# Fitting a minibinder to holo-[acyl-carrier-protein] synthase

A phenylalanine stands among the strands of this site on bacterial holo-[acyl-carrier-protein] synthase, with greasy side chains and polar serines nearby. A helical, 93-residue minibinder lies across these strands.

Target sequence: MIYGIGIDLVRISRIDAAIDRHGDRFAQRILSDHELTQYAANRRRAQFVAKHFAAKEALLKALGTGLRMGIQWRHMEVRNNTLGKPYLVCGGRVQELFDEHSITASFLSLSDEDEYAAAFVTLVCGRS

Starting binder: GILKKMYENAKENAKELVEDYGVSEDEVEILMNYAMAALAALKNDGFEFNFDSFLEKYAKLTGSSGISFRELARYRPSFALDFLEKYDIDIFS

Modelled complex:
Amino acid sequence: MIYGIGIDLVRISRIDAAIDRHGDRFAQRILSDHELTQYAANRRRAQFVAKHFAAKEALLKALGTGLRMGIQWRHMEVRNNTLGKPYLVCGGRVQELFDEHSITASFLSLSDEDEYAAAFVTLVCGRS
Amino acid sequence: GILKKMYENAKENAKELVEDYGVSEDEVEILMNYAMAALAALKNDGFEFNFDSFLEKYAKLTGSSGISFRELARYRPSFALDFLEKYDIDIFS
């Protein structure tokens, strides 16, 4: 059964402005160590961060918590499988909340274009 | 645009939700319609879509008690259609 959904839309220029203002510290606040290695090698850093930020915001909306209850950005990570499909890897307090609510799977849809990145997260719970 | 790209990308996950996770086709249709309505609202008006606030507002308009998304996802797709009609949202334009 569906535990919750989350949707987020991020204007890439807003992320570009944040990186201009704060340098890599903005990305370091949001991205895991694994994601930061990809960020460092990426030629389109604002687009990369916008997609990952949107995915994490959508996950927080699907949980209904925001960055509360001990949740930190590093508890959420976006990865890609061998076919390039994005998915979420969760740890720390996020995984504890998944366990507490019997959330057994997360689904991530992630899309971008010149102006926007969009993310859609579905959380599944129940008897699986 | 971004709405169409997201819809097409979300359809692949929708298939897996039905086939492997026991989510009904009706629940998936509701979920997809709400997701696209939320994205359209965010793009056109800049408002952050809050699903619980949507359900509360819809309940007030119809005289229904509040429903969680988990309960609504089992209910019927017509609920999402009423939302789209009420807010005059075209998710495919």

All structures and binding outcomes here come from computation, and none has been measured. Each round changes the binder and is judged against the best design so far.

## Round 1: A10S

Binder Ala10, in helix 1, rests on the target's Phe120. What does adding a hydroxyl do?

Prediction: binding is improved, and A10S is kept. Ser10 hydrogen-bonds to target Ser109, and binder Asn9 gains a bond to the target's Leu110 backbone. A small polar group seems to suit this border between greasy and polar surface.

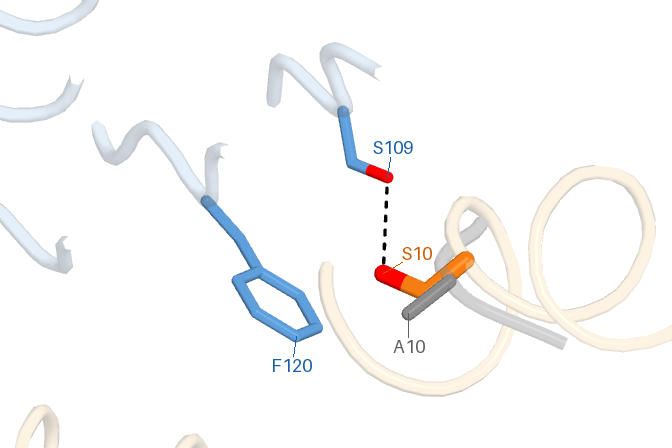
A10S beside target Ser109 and Phe120, with the old side chain gray, the new one orange and target residues blue. Throughout, dashed lines are the polar contacts of just the one model drawn; some don't hold up in repeat predictions, and the text doesn't count them.

## Round 2: N9K

Binder Asn9 hydrogen-bonds to the target's Ser111 and Leu110 backbone. How does lysine compare?

Prediction: the variant binds worse. Lys9 only grazes that strand, so the lost hydrogen bonds are the likely cost.

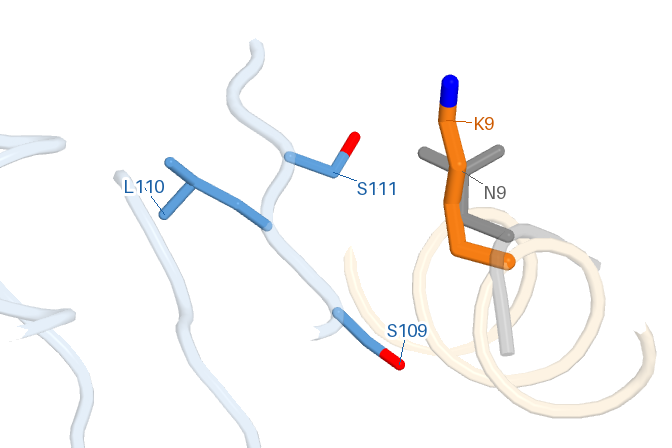
N9K with target Ser109, Leu110 and Ser111.

## Round 3: M6W+N9H+E12Y+E16W

In binder helix 1, Met6 lies against target Ser109, Leu110 and Ala118 through Phe120. Asn9 bonds to target Leu110 and Ser111, Glu12 touches target Lys85, and Glu16 touches target Phe107. What happens when all become aromatic?

Prediction: binding is sharply reduced. No reliable pose emerges. The rings may crowd the helix off the strands, but no single substitution can be blamed.

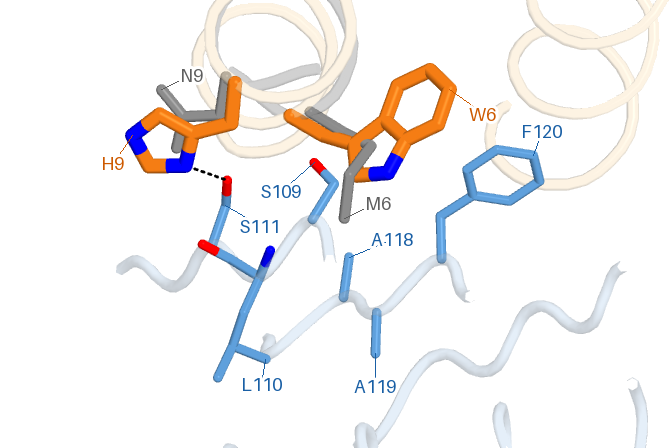
M6W and N9H near target Ser109 through Ser111 and Ala118 through Phe120.

## Round 4: K5R+M6Q+V23L+L31M

Binder Lys5 bonds to target Ser111 and Asp112, and Met6 covers the neighboring strand surface. Binder Val23 touches target Ile2, while Leu31 touches target Ile2 and Ile5. How do these replacements fare?

Prediction: binding is essentially unchanged, and the set is dropped. Gln6 hydrogen-bonds to target Ser109 and Ser111, and Met31 reaches target Phe120 and Thr122. However, the pose shifts and binder Asn13 loses its bond to target Ser109, so gains and losses may cancel.

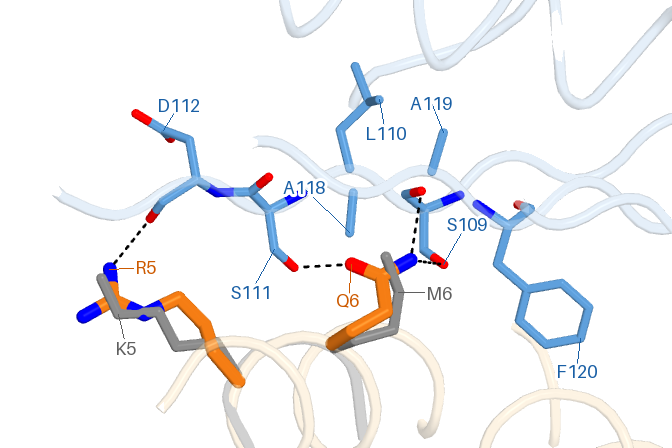
M6Q and K5R with target Ser109 through Asp112 and Ala118 through Phe120.

## Round 5: E48D+F51L

Binder Glu48, in a loop, touches target Lys61, while Phe51 in helix 3 has no lasting target contact. Do smaller side chains matter here?

Prediction: binding stays about level, and neither is kept. Asp48 sits near the like-charged target Asp8, at no evident net cost, and Leu51 makes no lasting contact either.

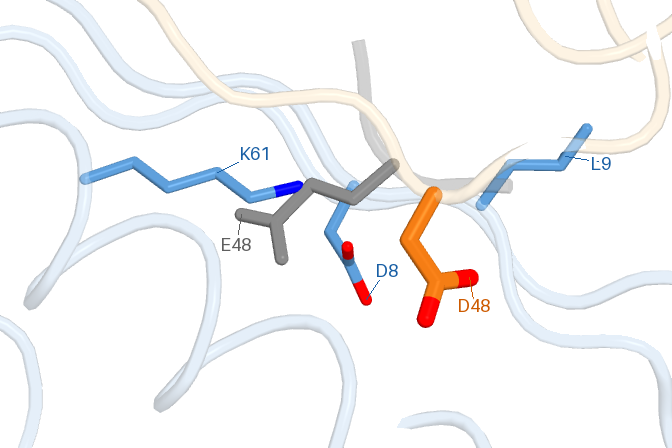
E48D near target Asp8, Leu9 and Lys61, with the old binder superimposed on the new pose.

## Round 6: S10T+Y34F

Binder Ser10 bonds to target Ser109, and Tyr34 in helix 2 leans on target Ile5. What follows from adding a methyl to one and removing a hydroxyl from the other?

Prediction: the pair binds worse. Thr10 touches target Phe120 in place of bonding to Ser109, while Phe34 still meets target Ile5. Branching at position 10 may fit poorly, though the substitutions are not tested separately.

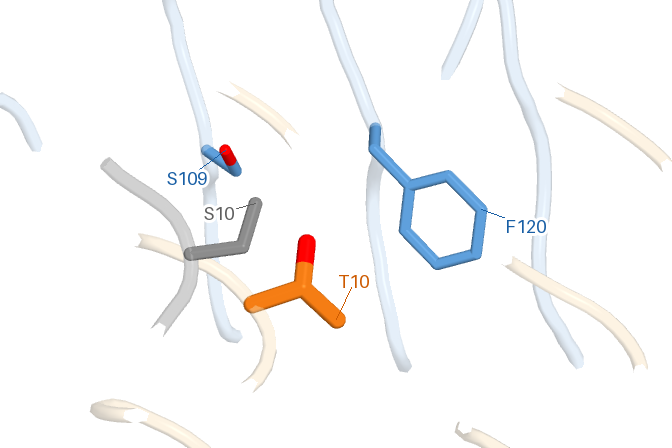
S10T with target Ser109 and Phe120.

## Round 7: L17Q+A80L

Binder Leu17 sits against target Phe107 and Thr122, while Ala80 in helix 5 makes no regular target contact. What do glutamine and leucine bring?

Prediction: there is no clear change in binding, so the pair is set aside. Gln17 keeps the same partners in a shifted pose, and Leu80 stays out of the interface.

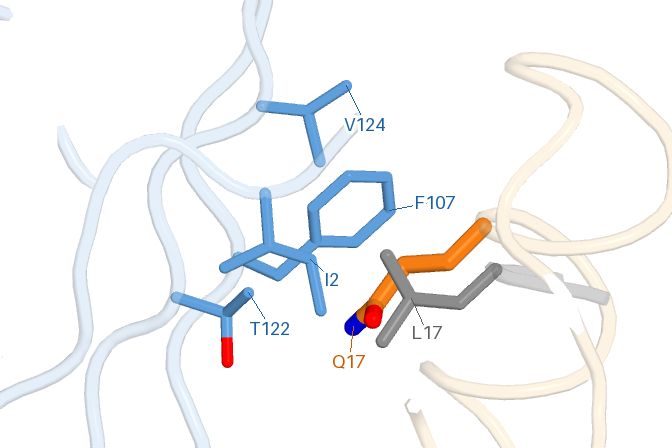
L17Q among target Ile2, Phe107, Thr122 and Val124.

## Round 8: S10N+Y21D+A38S+L42E

Binder Ser10 bonds to target Ser109, and Tyr21 covers target Ala105, Phe107 and Val124. In helix 2, Ala38 touches target Ile7, and Leu42 spans target Ile7, Asp8 and Leu9. How does a more polar face perform?

Prediction: binding is greatly reduced. The model finds no convincing placement. Lost hydrophobic packing and an acid introduced near target Asp8 are plausible causes.

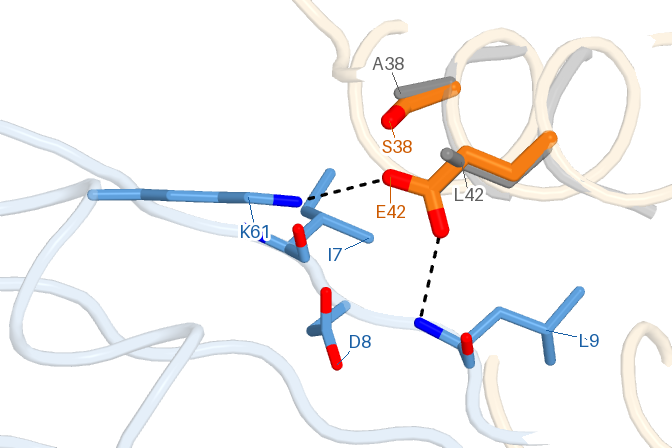
L42E and A38S near target Ile7, Asp8, Leu9 and Lys61.

## Round 9: K43N

Binder Lys43, in helix 2, lies along target Leu9 and Tyr116. What does asparagine do in its place?

Prediction: binding is reduced. Asn43 hardly reaches either residue, suggesting that lysine's long hydrocarbon stem provides useful packing.

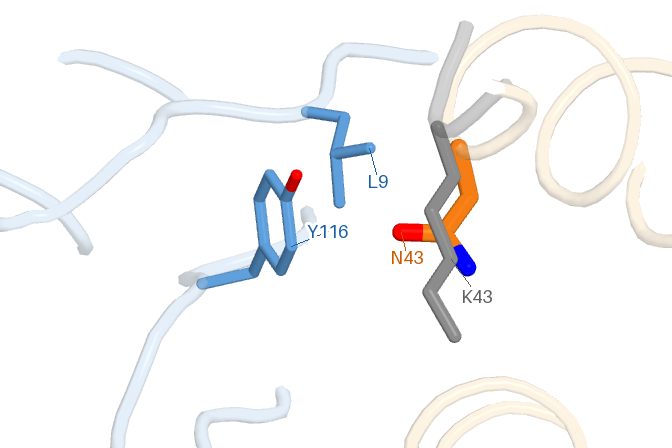
K43N with target Leu9 and Tyr116.

## Round 10: E12W

Binder Glu12 touches target Lys85. How does tryptophan serve here?

Prediction: this variant binds worse. Trp12 only brushes the lysine. It probably gives up a favorable negative charge without finding a surface for its ring.

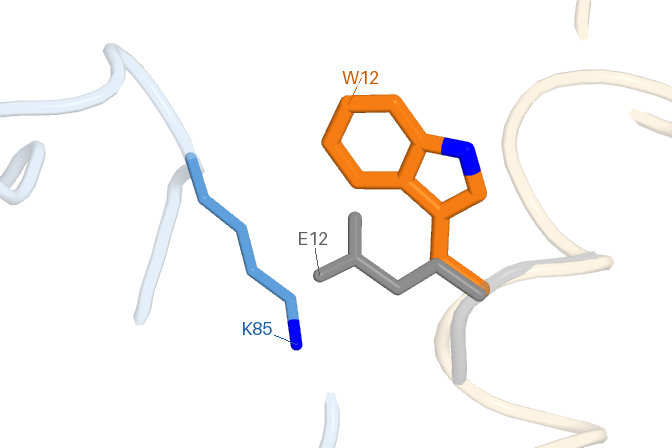
E12W beside target Lys85.

## Round 11: N13D+E48A

Binder Asn13 hydrogen-bonds to the target's Lys85, Ser109 and Leu108 backbone, and touches its Phe107. Binder Glu48 meets target Lys61. What comes of adding one acid and removing another?

Prediction: binding falls steeply. Asp13 forms a salt bridge with target Lys85 but loses the bonds to Ser109 and Leu108, and Ala48 loses its contact. Aspartate lacks asparagine's hydrogen-bond donor, which may matter, although either substitution could contribute.

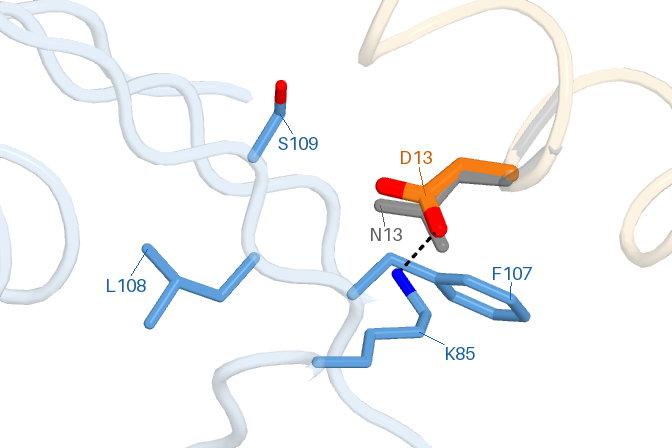
N13D with target Lys85, Phe107, Leu108 and Ser109.

## Round 12: N9K+L42K+K43R+F47I

Binder Asn9 bonds to target Leu110 and Ser111. Binder Leu42 touches target Ile7, Asp8 and Leu9, Lys43 touches target Leu9 and Tyr116, and loop residue Phe47 has no lasting partner. What is the effect of this more positive set?

Prediction: the design binds better, and all four substitutions carry forward. Lys42 forms a salt bridge with target Asp8 and still touches Leu9, though it nears the like-charged target Lys61. Arg43 retains the lysine's partners, Ile47 finds none, and Lys9 again only skims the strand. Since N9K alone was unfavorable, the gain probably comes from the others, with the salt bridge a plausible but unisolated cause.

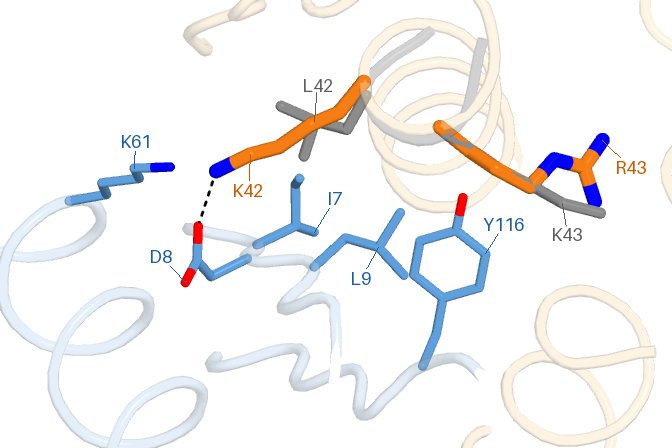
L42K and K43R with target Ile7, Asp8, Leu9, Lys61 and Tyr116.

## Round 13: E27D

Binder Glu27, in helix 2, has no persistent target contact. Does shortening it matter?

Prediction: binding is effectively unchanged, and Glu27 stays. Asp27 keeps the charge and likewise remains clear of the target.

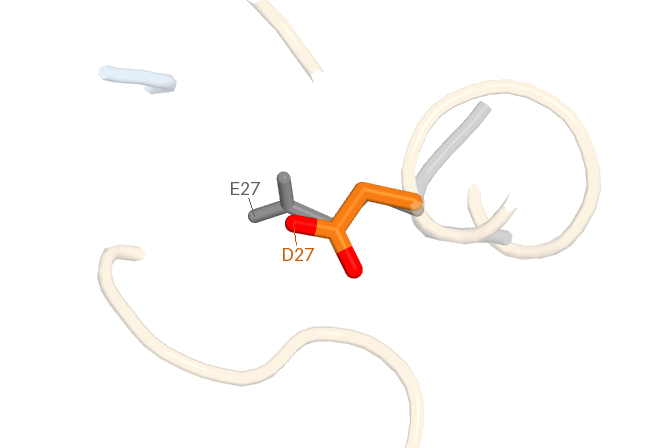
E27D, with no target residue near enough to draw.

## Round 14: K9I+E16Y+A35W+K42I

Binder Lys9 skims target Ser109 through Ser111, Glu16 pairs with target Lys85 and touches Phe107, Ala35 meets target Phe120, and Lys42 pairs with target Asp8. How does a greasier set compare?

Prediction: the variant binds far worse. Trp35 spreads over target Ile5, Gly6, Ile7, Phe120 and Val121, and Ile9, Tyr16 and Ile42 all make contact. But both salt bridges vanish and the pose moves, which may outweigh the added packing.

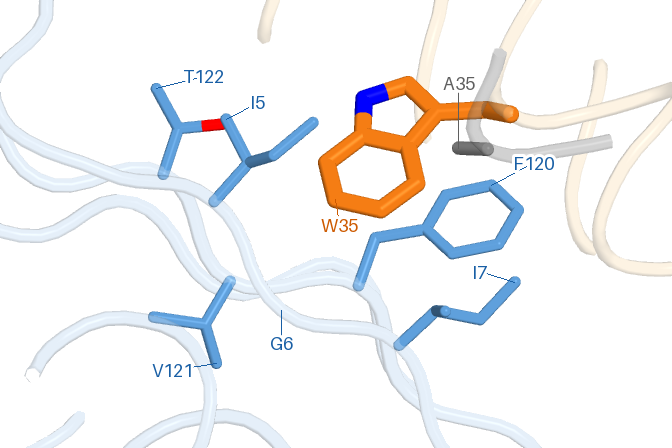
A35W against target Ile5, Gly6, Ile7, Phe120, Val121 and Thr122.

## Round 15: L17Q

Binder Leu17 still rests on target Phe107 and Thr122. What does glutamine do on its own?

Prediction: binding is greatly reduced. No dependable pose is found, perhaps because a polar amide suits this largely greasy patch poorly. Any such cost depends on context: round 7 tolerated L17Q alongside A80L in an earlier design, and the contacts do not explain the difference.

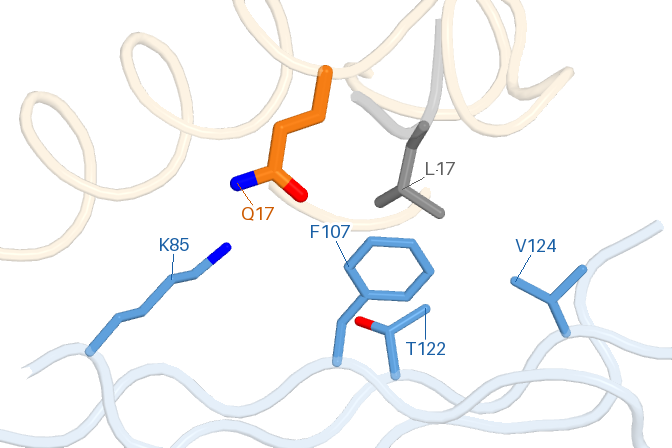
L17Q near target Lys85, Phe107, Thr122 and Val124, with the variant superimposed on the earlier design's pose.

## Round 16: L31S+N50T

Binder Leu31, in helix 2, touches target Ile2 and Ile5, while Asn50 in a loop has no regular target contact. How do serine and threonine fare?

Prediction: binding is improved, and both are kept. Ser31 has only glancing contact, and Thr50 none that lasts. The binder also loses Ser10's bond to target Ser109, Glu16's salt bridge to target Lys85 and Leu17's contact with target Thr122. The contacts do not account for this gain.

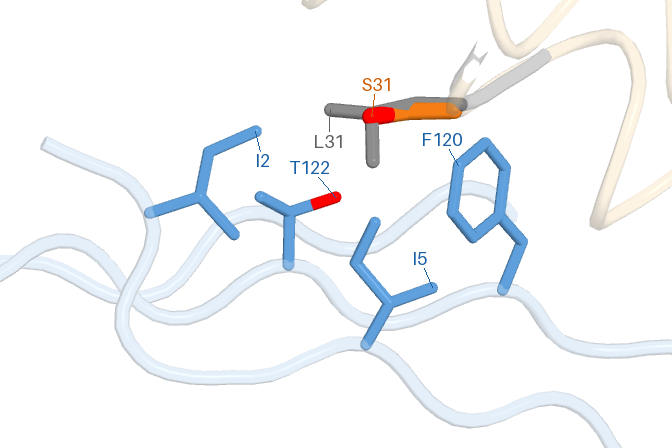
L31S with target Ile2, Ile5, Phe120 and Thr122.

## The resulting design

The best design overall carries N9K+A10S+L31S+L42K+K43R+F47I+N50T. It is predicted to bind far better than the starting binder, with a confidently modelled interface.

Final binder: GILKKMYEKSKENAKELVEDYGVSEDEVEISMNYAMAALAAKRNDGIEFTFDSFLEKYAKLTGSSGISFRELARYRPSFALDFLEKYDIDIFS

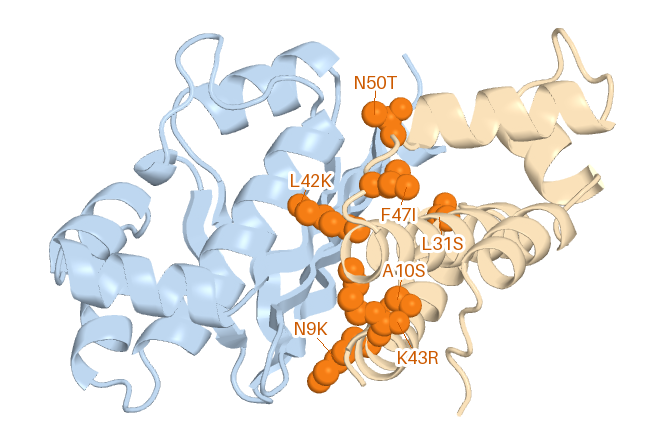
The whole final complex, with the target pale blue, the binder pale orange and side chains that differ from the start as orange spheres.

## What this target wants

The predictions favor two binder helices laid across the strands. In helix 1, Ile2 and Met6 cover the area around target Ser111 and Ala118, and Leu17 and Tyr21 supply hydrophobic packing at target Phe107. Position 10 does best with serine, although its hydrogen bond does not persist. Asn13 provides an amide that bonds to target Lys85, Leu108 and Ser109, and position 12 prefers glutamate to tryptophan.

In helix 2, the favored designs keep small Ala35 and Ala38 against target Phe120 and Ile7, with Leu39 alongside. They place lysine at 42 to pair with target Asp8, and a long side chain at 43 to reach target Leu9 and Tyr116. Nearby, binder Glu48 pairs with target Lys61. Position 31 need not be large or greasy.

The predictions argue against shortening position 43, making position 17 polar, or introducing several bulky rings at once. They also disfavor the sets that put acids at 13, 21 or 42, though those substitutions are never tested alone. More contact does not by itself mean better predicted binding.